Our target was a small nuclear ribonucleoprotein (SnRNP)-like protein from Runella, or possibly one domain of it: MSKRLVKISLNDLPAHANELIGKTVNVVLKSNQTFYGQCERIENAFFVLRDFRKHAHQLAFTQIESVIYDKSATF

The starting binder was a nanobody of 125 residues: QVQLVESGGGSVQAGGSLRLSCVASGDVDSIAMMGWFRQAPGKEREGVAALVVSFDYPYYADSVKGRFTVSLDNAKNTVYLQMNSLKPEDTALYYCAASKYLAKNPFSASEYGYWGQGTQVTVSA

Predicted structure:
């Protein structure tokens, strides 16, 4: 059956904050780089993502194209 | 640190309008989210409206949708709450709040680390 992938543009990020915080996501940058990890927190100018190696990445809003997550992928 | 000062409260008759202001000072560039809360005597403090600063994105409680508007003047570090079609049940002490993080629940007071002293709004029948 179809996957429940949600692609959120940067401008829509606030509408999805309650679903994103704590969830594992892909953050796609305007450069086409992709970061995979948990949304740890969202600050005024940064999306903070914790990867599988427990390294924190501060991804500036100015660099972000979109955020992708699977609604059904919580566990 | 962040300091918040509310103003613009007062007394109006039902159907009237007021505009509240919240001036932020200190480390204002770190503020991710501003919220408006209210507390009537004998009741719990409740979230009314909120604004995600970087996105100019508003949230409204169902009880105020269509009547209240939150907005930001970045040049003055001031958030406004325009309150129209006021009802007696809007009578409360109104607080401005701020957080350095986007809240999971924008109406949860525990998500906000900085608070003003409040401004009284009284709406008579």

The site combined a helical stretch of the target, from L10 to N18, with the strand R41 to E43, the loop at N44, and F61 from another helix. The nanobody's CDR1 met E43 and N44, CDR2 reached from the helical stretch to F61 and N44, and CDR3 lay against the strand and N18. Residue numbers simply count along each chain, with no antibody numbering scheme.

Nothing here was measured: the complexes were computed, and every effect on binding was inferred from those models. Each candidate carried one substitution in the binder and was compared with the reference, the best design up to that point.

We begin in CDR3 with K104H, which ranked far lower than the starting design. The lysine had rested against target N18, whereas the histidine variant could not be placed reliably on the target. A short, mostly neutral ring may have lacked the reach or charge of lysine.

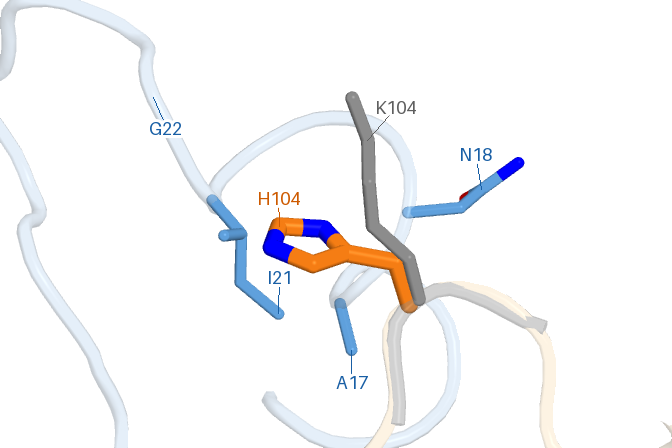
K104H overlaid on the reference pose near target A17, N18, I21 and G22, with the old side chain gray, the new one orange and target residues blue. The close-ups each come from a single predicted structure, whose polar contacts are dashed; the text counts only contacts that most of the models share.

L102H, in the same loop, left the ranking about where it was. Like leucine, histidine lay against target I42 and kept the backbone-to-backbone hydrogen bond with it, although binder S54 lost a hydrogen bond to target N44. The position apparently tolerated a polar ring of similar bulk.

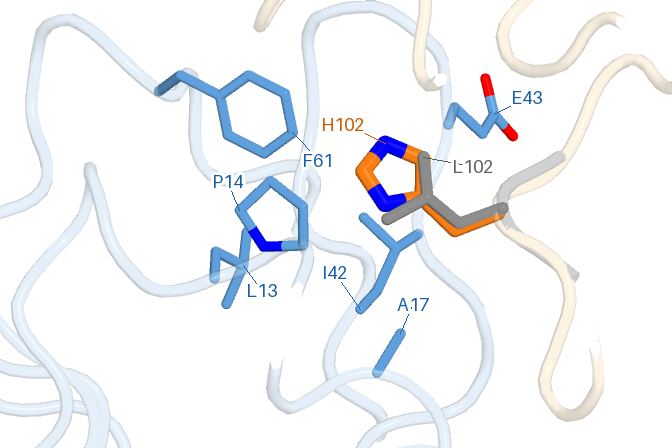
L102H among target L13, P14, A17, I42, E43 and F61.

With K104S, the modelled interface deteriorated sharply. The lysine's contact with target N18 gave way to an uncertain binding arrangement. Serine and histidine are both shorter than lysine and neither is reliably charged, so length, positive charge or both probably mattered.

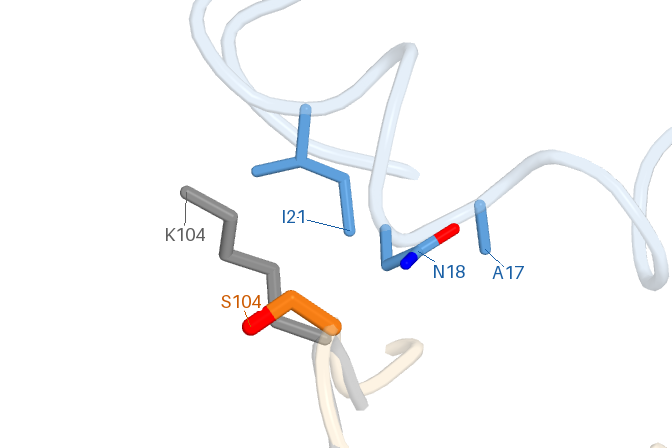
K104S overlaid on the reference pose beside target A17, N18 and I21.

K100E, also in CDR3, ranked much lower. The lysine had only grazed target I42, E43 and N44, yet the glutamate variant had no dependable pose. Charges act over a distance, so repulsion from the target's E43 was one possible cause.

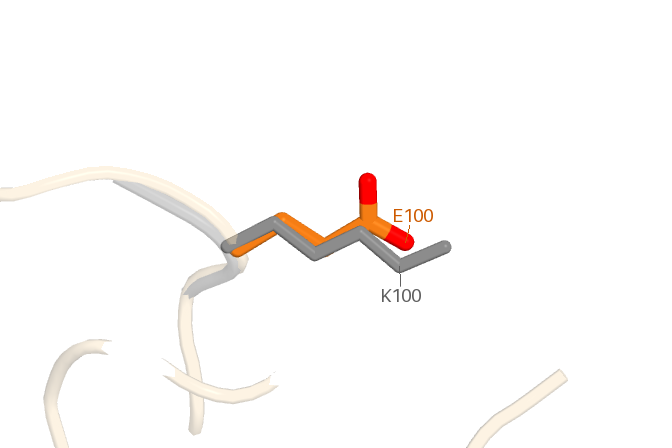
K100E overlaid on the reference pose, with no target residue near enough to draw.

Over in CDR2, F55Y caused a large deterioration of the modelled interface. Phenylalanine had nestled among target L10, N11, L13, P14 and F61, a mostly nonpolar patch. Tyrosine added only a hydroxyl, but the prediction no longer settled on a pose, perhaps because that surface accommodated a polar group poorly.

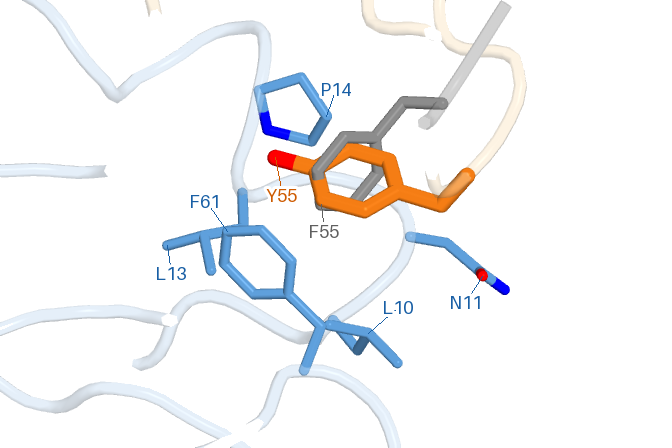
F55Y with target L10, N11, L13, P14 and F61.

The candidate carrying K100R ranked level with the reference. Arginine skirted target I42, E43 and N44 just as lysine had. Set beside the glutamate result, this suggested that charge mattered more here than exact shape.

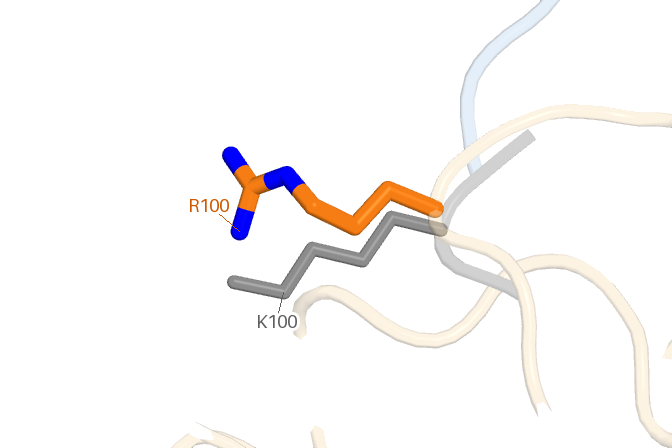
K100R, with no target residue in drawing range.

In CDR1, I31R improved the modelled interface, and this candidate became the reference. Both isoleucine and arginine made only glancing contact with target N44, so the contacts did not explain the gain.

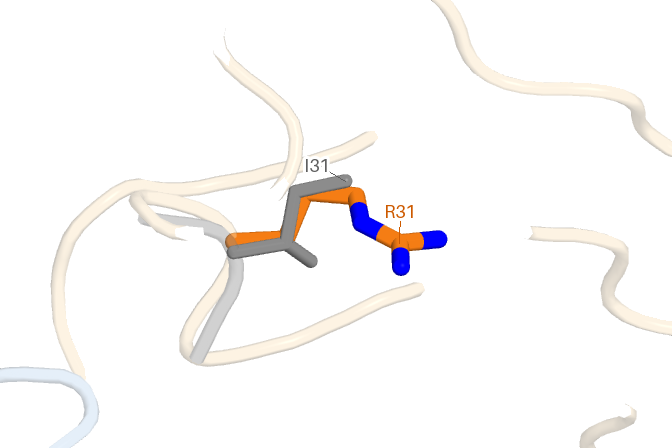
I31R, shown without target residues because none lies close enough.

S54Y, made in CDR2 on top of I31R, ranked higher and was carried forward too. Serine had hydrogen-bonded to target N44, including its backbone. Tyrosine gave up those bonds and instead lay against N44, A45 and F61. Its broad ring plausibly buried enough surface to outweigh the lost polar contacts.

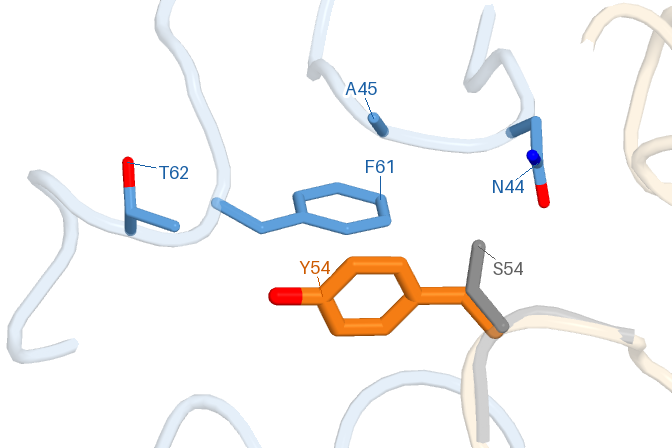
S54Y beside target N44, A45, F61 and T62.

The modelled interface deteriorated severely with L102G. Leucine had supplied both side-chain packing and a backbone hydrogen bond at target I42; with glycine, the binder's placement became unreliable. Glycine can still make backbone bonds, so the likelier costs were the missing bulk and a floppier loop.

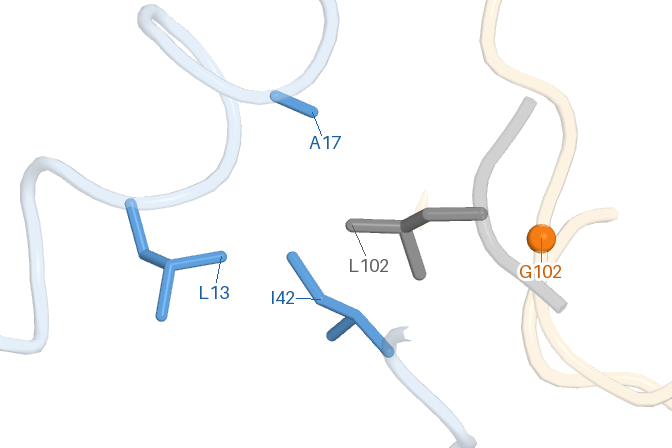
L102G overlaid on the reference pose near target L13, A17 and I42.

Y57G, in CDR2, likewise ranked far below the reference. The tyrosine had covered target P14 and A15, and no trustworthy complex emerged without it. Aromatic rings stack well against proline, and glycine presumably left that part of the helix uncovered.

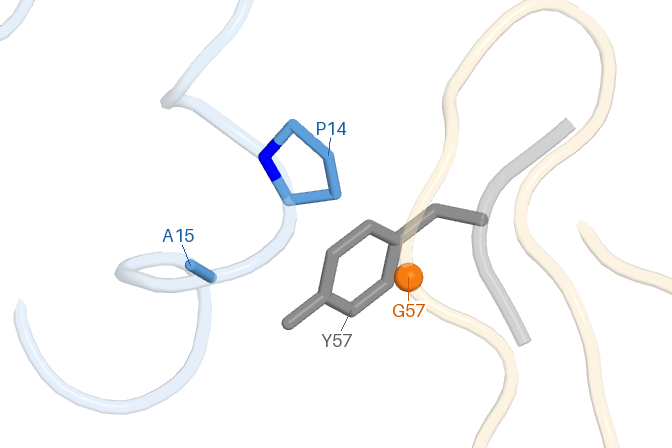
Y57G overlaid on the reference pose next to target P14 and A15.

L102W improved the modelled interface and joined I31R and S54Y in the reference. Tryptophan preserved leucine's packing and backbone hydrogen bond at target I42, while also reaching L13, P14, A17 and F61. Taken with histidine and glycine, it suggested a nonpolar hollow between helix and strand, which a medium side chain occupied adequately and a large one filled better.

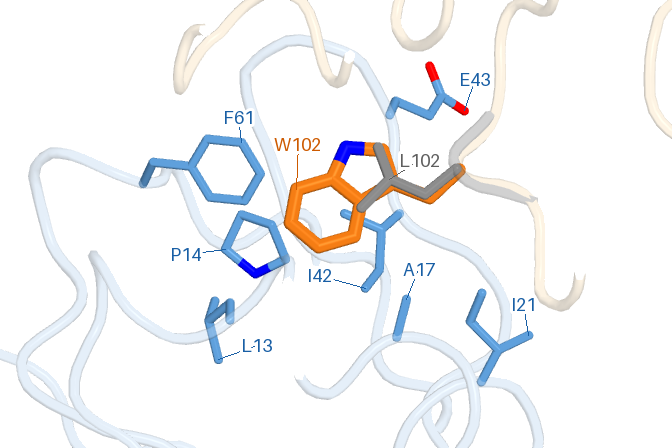
L102W among target L13, P14, A17, I21, I42, E43 and F61.

Next door, Y101I made no real difference to the ranking, and tyrosine stayed. It had lain across target R41 and E43, whereas isoleucine met only R41. The ring's contact with E43 therefore seemed dispensable.

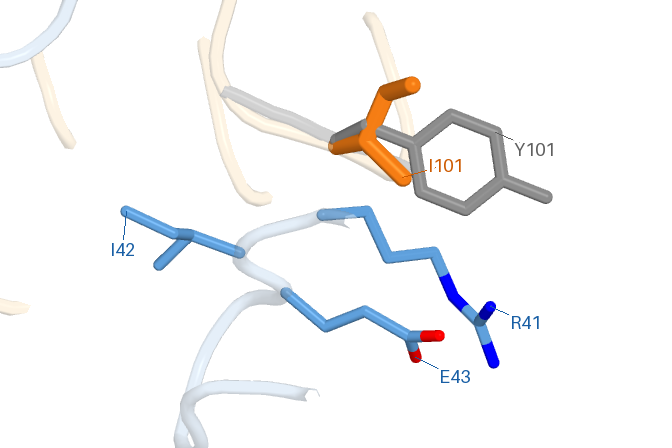
Y101I alongside target R41, I42 and E43.

The F55E candidate ranked far lower. In this reference, phenylalanine sat against target L10, N11, P14 and F61; with glutamate, the model could not position the binder convincingly. Burying a charge is costly, and as with tyrosine, the patch appeared to disfavor a polar tip.

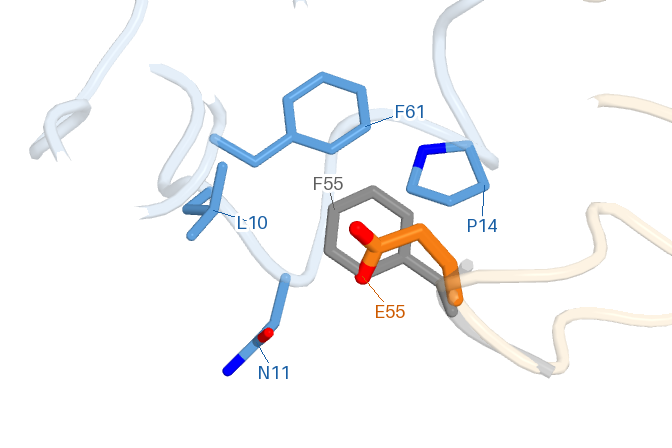
F55E overlaid on the reference pose with target L10, N11, P14 and F61.

With S30Y in CDR1, the ranking held steady and the reference was unchanged. Serine had brushed target N44, but tyrosine found no lasting contact, and binder D29 lost its backbone hydrogen bond to N44. Extra bulk seemingly offered little where it had no surface to cover.

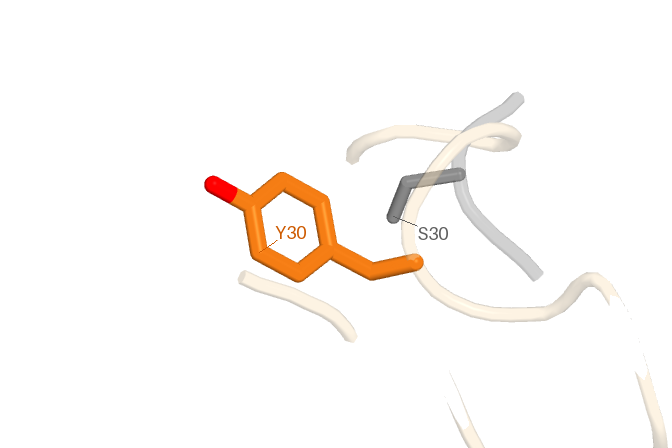
S30Y, with no target residue close enough to appear.

Y59W, in CDR2, ranked about the same and was not retained. Tyrosine had hydrogen-bonded to the backbone of target P14, while tryptophan leaned against A15 instead. The new packing may have roughly offset the lost bond.

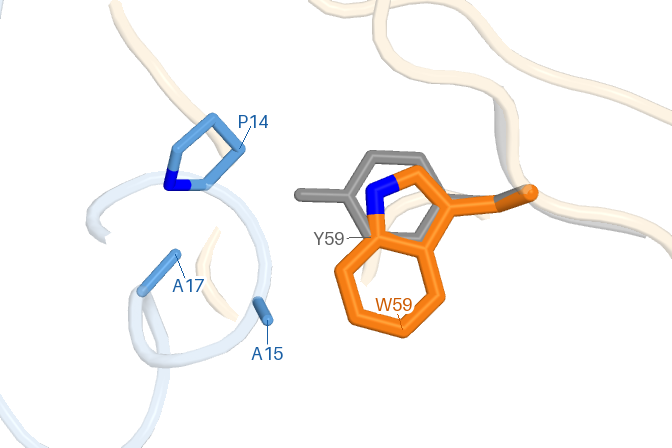
Y59W near target P14, A15 and A17.

The modelled interface was essentially unchanged by A103V in CDR3, so alanine remained. Either side chain sat at the fringe of target A17 and I21, and valine's added methyl groups brought no closer contact.

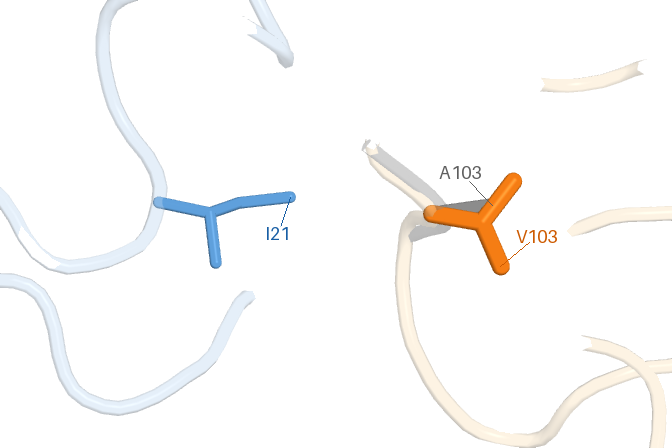
A103V beside target I21.

R31H ranked on a par with the reference, which kept its arginine. Histidine, too, only skimmed target N44. Since a mostly neutral residue did about as well, the earlier gain over isoleucine could not simply be credited to positive charge; a preference for polar residues here remained a guess.

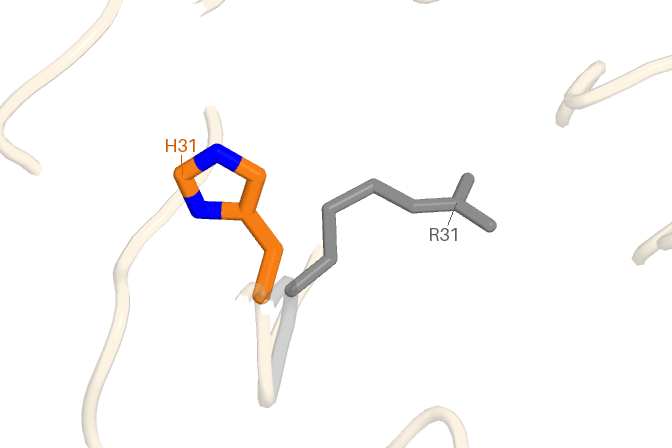
R31H, with no target residue near enough to show.

The best design overall carried I31R, S54Y and L102W. It ranked far higher than the starting nanobody, and its interface was predicted with confidence.

Its sequence was: QVQLVESGGGSVQAGGSLRLSCVASGDVDSRAMMGWFRQAPGKEREGVAALVVYFDYPYYADSVKGRFTVSLDNAKNTVYLQMNSLKPEDTALYYCAASKYWAKNPFSASEYGYWGQGTQVTVSA

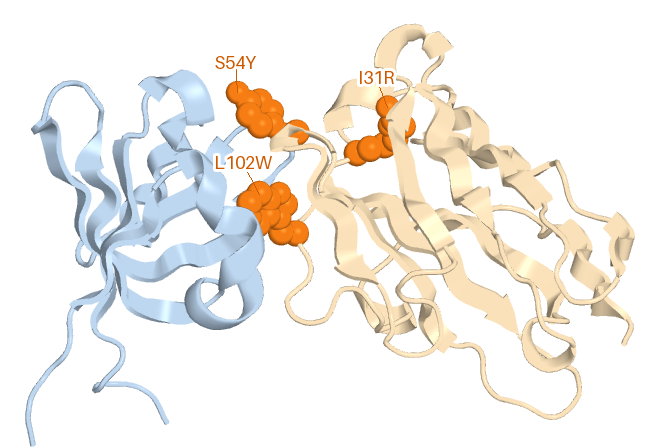
The whole final complex, with the target pale blue, the binder pale orange and the side chains that differ from the start as orange spheres.

So what did this target want from a binder? Above all, the predictions favored aromatic coverage of the surface around its P14 and F61. That meant tryptophan at binder position 102, filling the space between helix and strand while keeping the backbone bond to target I42; phenylalanine at 55, against target L10, N11, P14 and F61; tyrosine at 54, over target N44, A45 and F61; and tyrosine at 57, on target P14 and A15.

Around that core, the models favored lysine at binder position 104, beside target N18 and I21, and a positive residue at 100. Arginine or histidine suited 31, for reasons the contacts left open. Binder positions 30, 59, 101 and 103 each tolerated the one alternative tried, without gain. The changes to avoid, on these predictions, were a hydroxyl or negative charge at 55, glycine at 57 or 102, an acidic residue at 100, and a shorter, uncharged side chain at 104.